Designing a Minibinder Against RPC9

A tyrosine, the only one in the binding site, offers its broad ring from a helix of the target, DNA-directed RNA polymerase III subunit RPC9 of Acrobeloides nanus. The site is mostly helical and mixes nonpolar with charged side chains, and a 73-residue minibinder meets it with beta strands. Nothing here has been assayed: all structures and effects on binding are a model's predictions.

Target sequence: TLKMEVVDPTNMLLTNQEVLTLLKEVKARPQPGKRSRNHATIVHETMKYLSTSPAAAQNRQHIEKLILSVEKFKLFPFEIMQLINLRPSTQVELQLLIEEAEERLTVDQVDELLKIIKNCLPPQKKEN

Starting binder: GPRLLAAFEGDGFYIAIAADDETGDVSIYQADADDDLDDDDPVDGLSIDRDTLEPTDVPIPASEFRRLVAAAR

Each candidate carries one or two binder mutations and is compared with the reference, the best design so far. Mutations carry forward only when their candidate becomes the reference.

We begin with F8I, on the first strand, where Phe8 rests against target Thr46 and Tyr49. The candidate scores below the reference. Ile8 keeps only the tyrosine contact, and binder Val26 loses target Val19. The shorter side chain probably cannot span what the ring does.

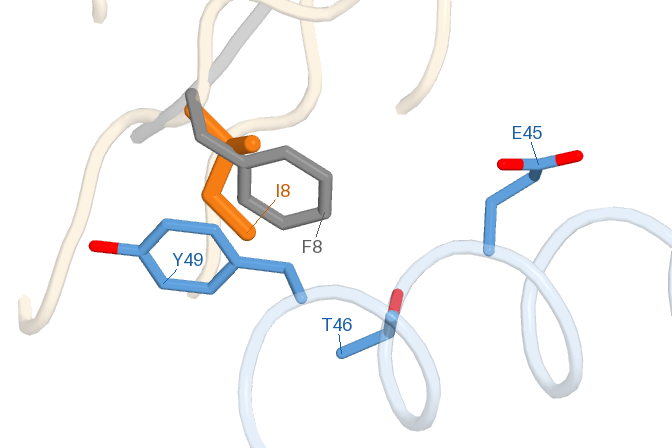
F8I, with the old side chain in gray, the new one in orange, and target Glu45, Thr46 and Tyr49 in blue. Dashes in these pictures mark polar contacts in a single prediction; only those that persist from model to model count as bonds in the text.

A6G removes a first-strand methyl group that grazes target Asn16. It is predicted to be neutral. Gly6 has no lasting contact, which suggests the methyl contributes little.

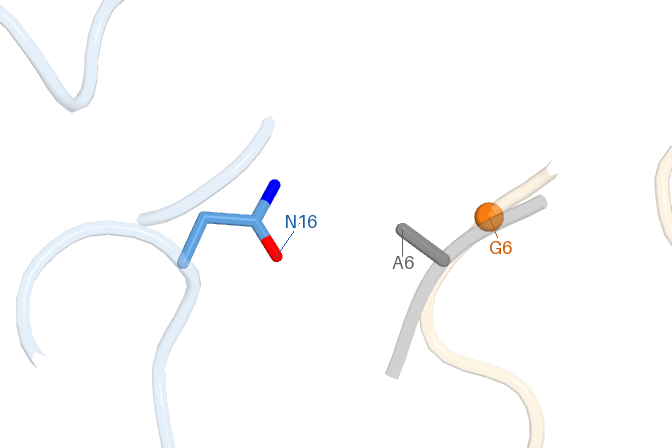
A6G beside target Asn16.

L53E replaces a fifth-strand leucine lying against target Leu22, Glu25, Val26 and Arg29. The candidate scores level with the reference. Glu53 keeps a backbone hydrogen bond to target Arg29 and adds a salt bridge to it, but sits near target Glu25. Attraction and repulsion may cancel.

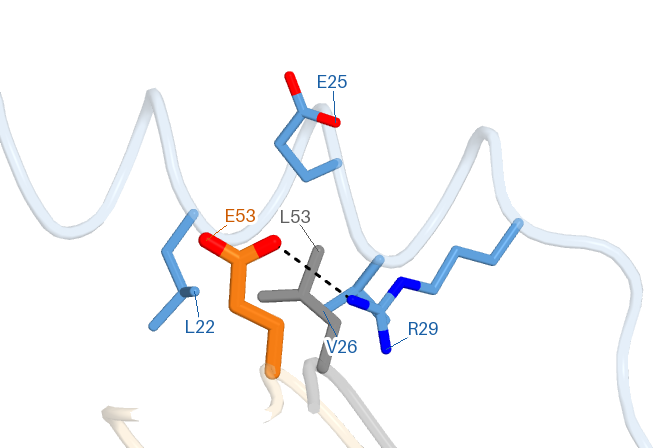
L53E with target Leu22, Glu25, Val26 and Arg29.

P55V, on the same strand, changes a proline that only brushes target Gln31 and His39. The mutation is predicted to strengthen binding, and this candidate becomes the reference. Val55 settles against target Val26 and His39. Valine suits a strand, and its branched side chain likely fills this spot better.

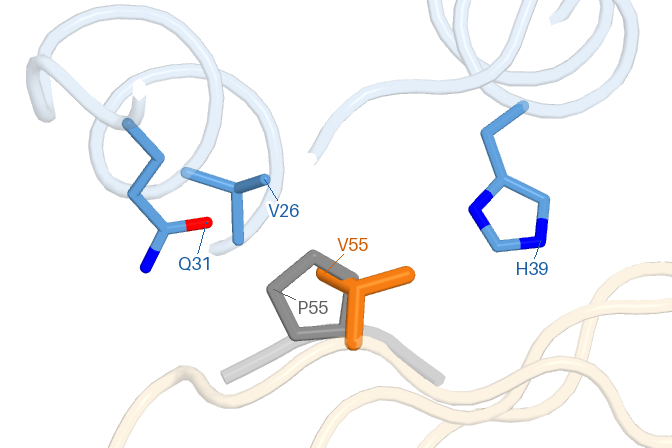
P55V with target Val26, Gln31 and His39.

F8Y and I28A come together. Phe8 touches target Thr46 and Tyr49, while Ile28, on the third strand, nestles among target Leu23, Ile42 and Thr46. The pair scores far below the reference. Tyr8 trades target Thr46 for a hydrogen bond to the backbone of target Glu45, and Ala28 hardly reaches the target. Lost nonpolar packing is a plausible cause, though neither mutation is isolated.

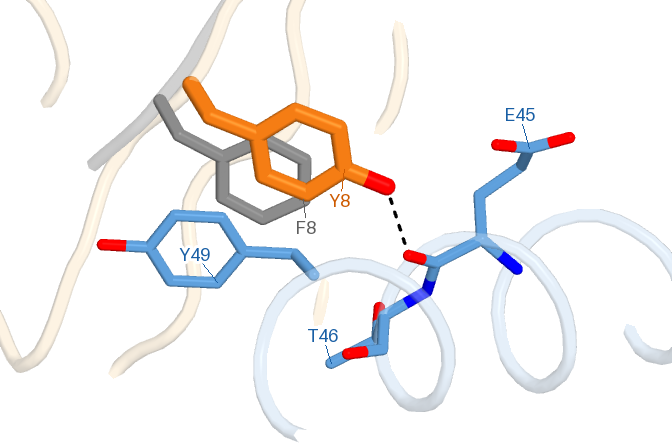
F8Y with target Glu45, Thr46 and Tyr49.

D20Q and D44N remove two charges. Asp20, on the second strand, skims target Leu14, and Asp44, on the fourth, hydrogen-bonds to target Asn38. Predicted binding is about unchanged. Gln20 makes no stable contact and Asn44 loses the hydrogen bond, while binder Asp57 gains one to target His39. These polar contacts may be minor or may offset each other.

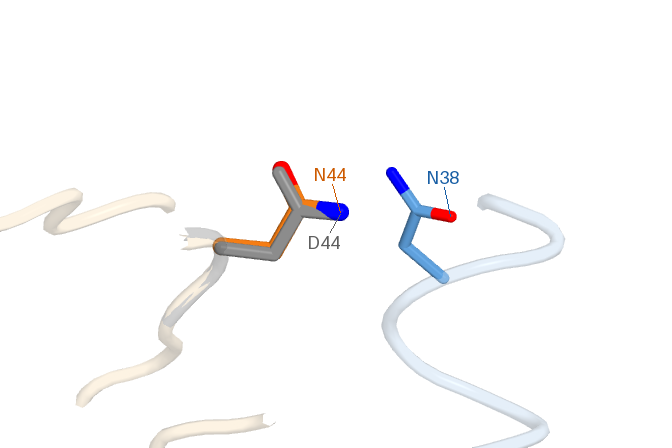
D44N beside target Asn38.

F8I now appears with F13Y. Phe8 lies on target Thr46 and Tyr49, and second-strand Phe13 on target Glu45. The combination is predicted to be deleterious. Tyr13 hydrogen-bonds to that glutamate, but this apparently does not make up for Ile8 again missing the threonine.

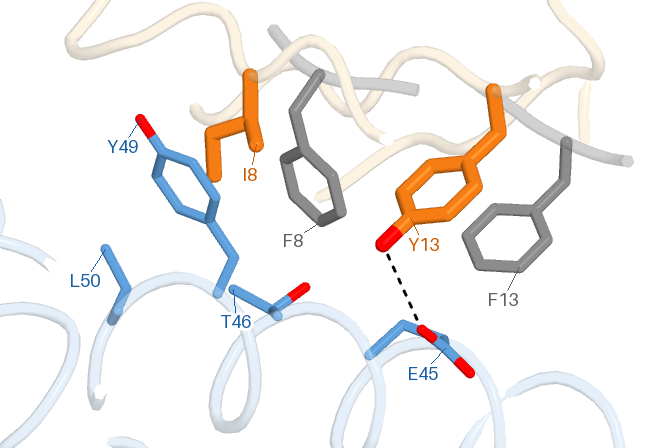
F8I and F13Y with target Glu45, Thr46, Tyr49 and Leu50.

R50S and V55A shorten a loop arginine that forms a salt bridge with target Glu18 and the valine that meets target Val26 and His39. They are predicted to weaken binding greatly. Ser50 holds no contact, and Ala55 only just reaches the histidine. Either loss, or both, could be responsible.

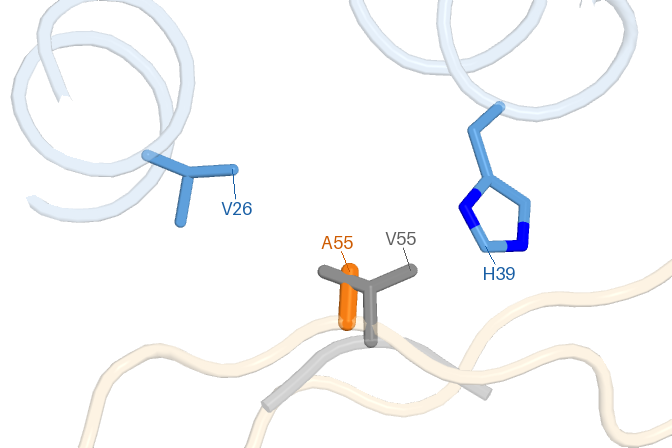
V55A with target Val26 and His39.

I28S acts alone on the isoleucine that contacts target Leu23, Ile42 and Thr46. This candidate scores far below the reference. The model cannot place the binder reliably, so new contacts cannot be read. A small polar side chain presumably leaves this largely hydrophobic patch unfilled, consistent with the candidate carrying Ala28.

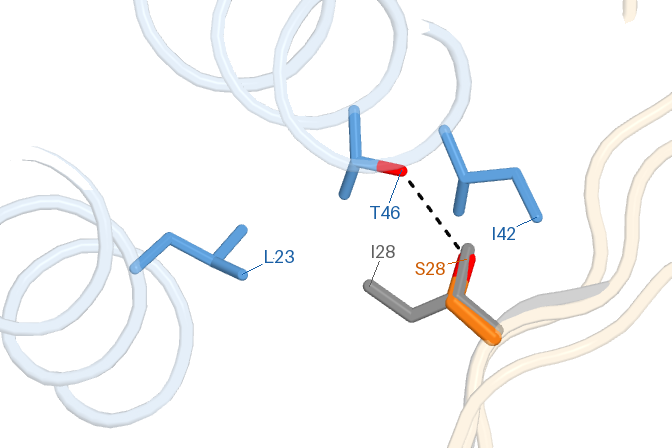
I28S with target Leu23, Ile42 and Thr46.

D20E and T56L alter two marginal contacts, Asp20 with target Leu14 and fifth-strand Thr56 with target His39. The predicted effect is neutral. Glu20 finds no regular partner and Leu56 stays marginal, although binder Asp57 hydrogen-bonds to the histidine. Both mutated positions seem peripheral.

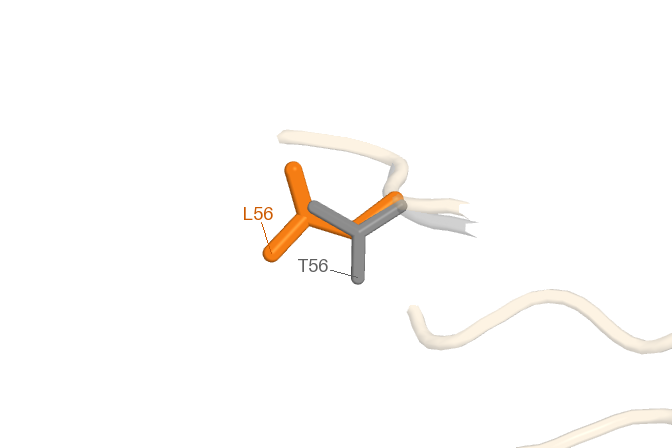
T56L, with no target residue near enough to draw.

D20W and Q30L replace the same aspartate near target Leu14 and a third-strand glutamine leaning on target Ile42. The candidate scores about even with the reference. Trp20 does not engage the target, and Leu30 touches target Thr41 as well as Ile42. Extra hydrophobic surface here appears to add little.

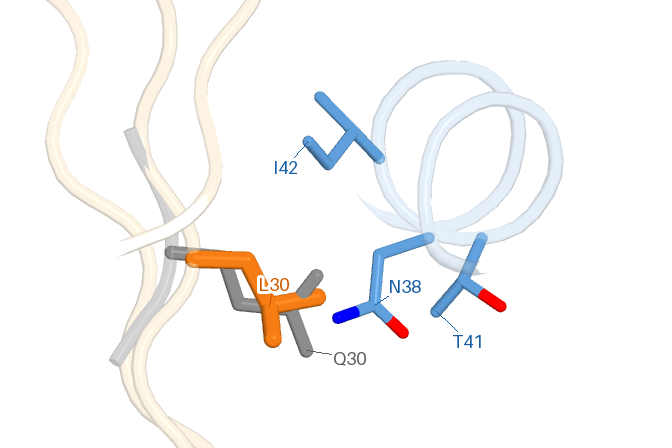
Q30L with target Asn38, Thr41 and Ile42.

D32P is paired with L53A. Third-strand Asp32 has no persistent target contact, whereas Leu53 meets target Glu25, Val26 and Arg29. The pair is predicted to be beneficial, and both mutations enter the reference. Pro32 stays off the target, Ala53 keeps only the glutamate, and binder Asp57 both presses against and hydrogen-bonds to target His39. The contacts do not readily explain the gain, since that hydrogen bond also appears in neutral candidates, and neither mutation can be credited alone.

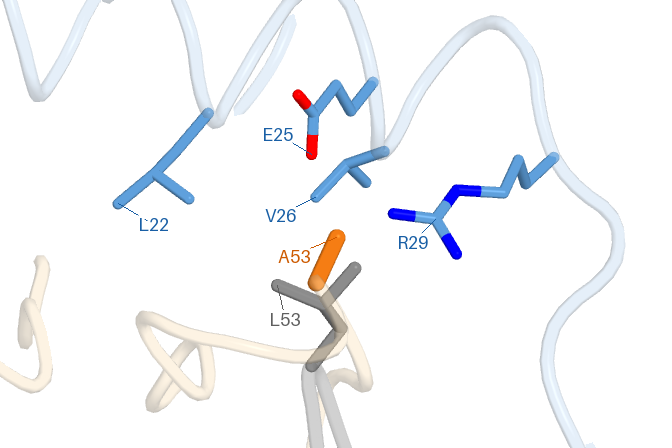
L53A with target Leu22, Glu25, Val26 and Arg29.

F8Q comes with D21T. In this reference Phe8 covers target Glu45, Thr46 and Tyr49, and loop residue Asp21 has no settled contact. Together they are predicted to be strongly deleterious. Gln8 retains only the tyrosine, Thr21 grazes target Met12, and binder Arg50 loses its packing against target Glu18. Given the earlier position 8 variants, losing the ring is the likelier cause.

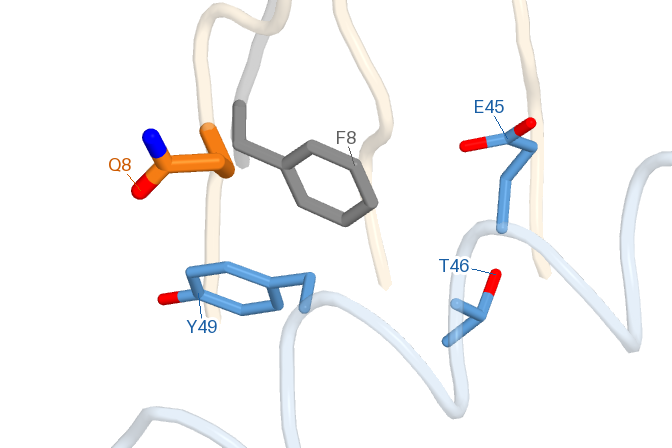
F8Q with target Glu45, Thr46 and Tyr49.

Q30H exchanges the glutamine on target Ile42 for histidine. It is predicted to be neutral. His30 preserves the contact, and binder Ile15 picks up target Glu45. Glutamine's amide seems unnecessary here.

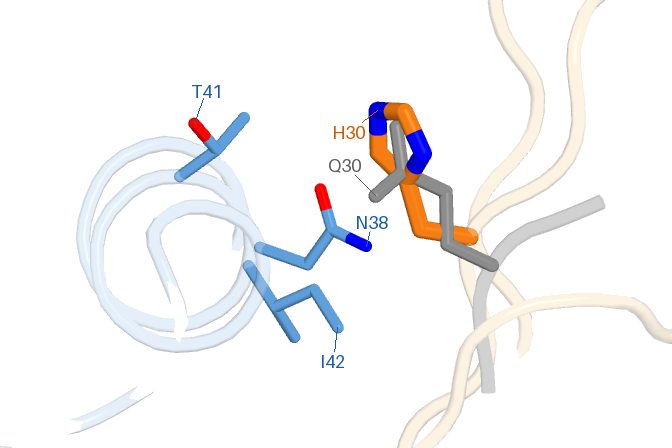
Q30H with target Asn38, Thr41 and Ile42.

L5I and Q30T change first-strand Leu5, currently against target Met81, and Gln30, against target Ile42. The result scores far below the reference. Ile5 meets target Leu14 instead, while Thr30 keeps its partner. Binder Arg50 loses packing with target Leu14 and Glu18, as does binder Asp57 with target His39. Both new side chains branch close to the backbone and may shift how the sheet sits, but their effects cannot be separated.

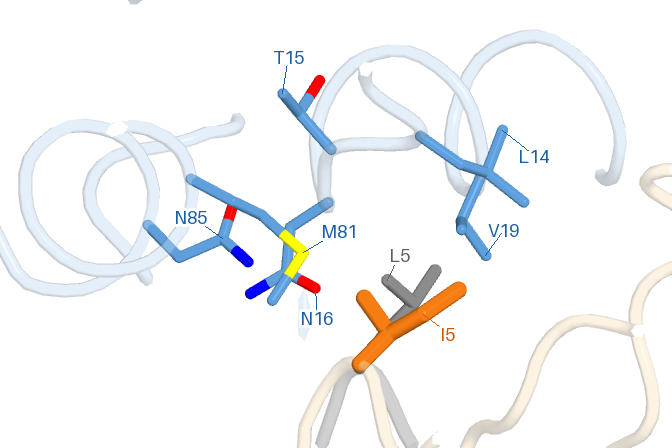
L5I with target Leu14, Thr15, Asn16, Val19, Met81 and Asn85.

G24Y and L46F introduce two rings. Third-strand Gly24 lightly touches target Leu14, and fourth-strand Leu46 fits against target His39 and Ile42. The mutations are predicted to weaken binding sharply. No trustworthy bound arrangement emerges, so crowding at either position is only a conjecture.

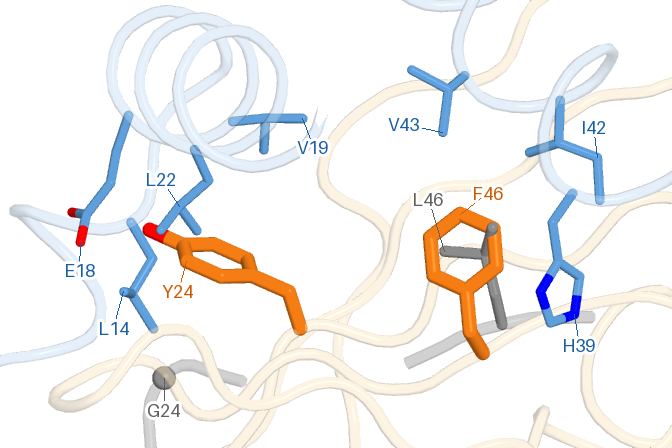
G24Y and L46F laid onto the earlier design's pose, with target residues including Leu14, Glu18, His39 and Ile42.

G10I and D51R alter a first-strand glycine and a loop aspartate, neither in regular contact with the target. The candidate scores above the reference and replaces it. Ile10 lies against target Lys48 and Tyr49, while Arg51 remains unengaged. Binder Asp11 gains a salt bridge to target Lys48, though it also touches the like-charged target Glu45. The enlarged interface points to Ile10, but a contribution from the charge reversal cannot be excluded.

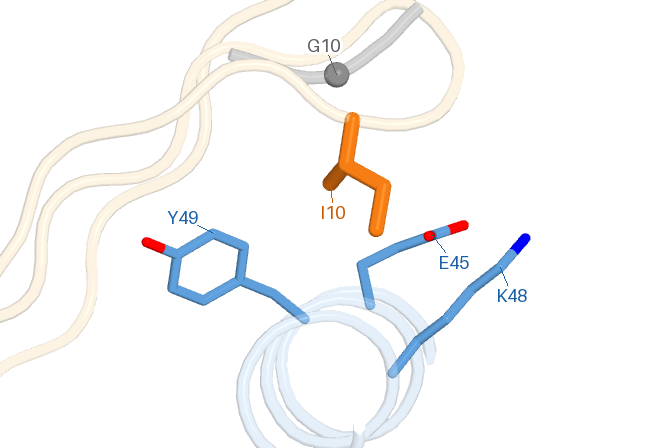
G10I with target Glu45, Lys48 and Tyr49.

The best design overall carries G10I, D32P, D51R, L53A and P55V. It scores far above the start, and its interface is predicted with confidence.

Final binder: GPRLLAAFEIDGFYIAIAADDETGDVSIYQAPADDDLDDDDPVDGLSIDRRTAEVTDVPIPASEFRRLVAAAR

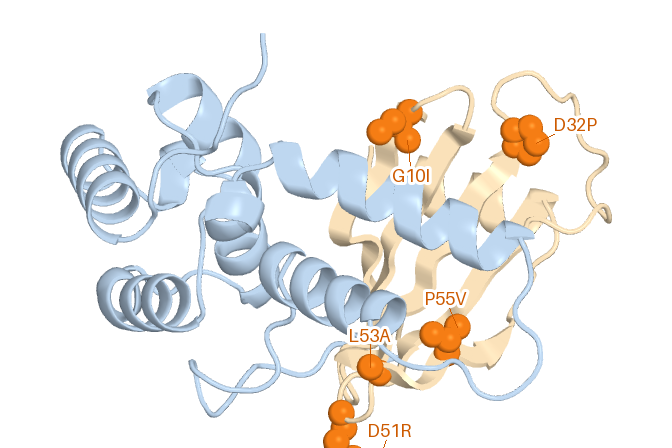
The final complex, with the target in pale blue, the binder in pale orange, and side chains that differ from the start as orange spheres.

The predictions favor a sheet that lays well-fitted nonpolar side chains across the target's helices. At its center, binder Ile28 covers target Leu23, Ile42 and Thr46, and binder Phe8 bridges target Thr46 and Tyr49, which none of its tested replacements does. Binder Ile17, Val26 and Ile48 add to this face but are never varied. Toward the edges, the predictions favor valine at binder position 55, against target Val26 and His39. Paired mutations give less direct support to binder Ile10 against target Lys48 and Tyr49, to leucines at binder positions 5 and 46, and to binder Arg50 opposite target Glu18.

Binder positions 6, 20, 44, 53 and 56 tolerate the changes tried, and position 30 accepts histidine or leucine. The predictions argue against small or polar residues at binder position 28, against replacing Phe8, and against adding rings at positions 24 and 46 together. A new hydrogen bond or salt bridge should not be expected to improve binding when it costs close nonpolar packing.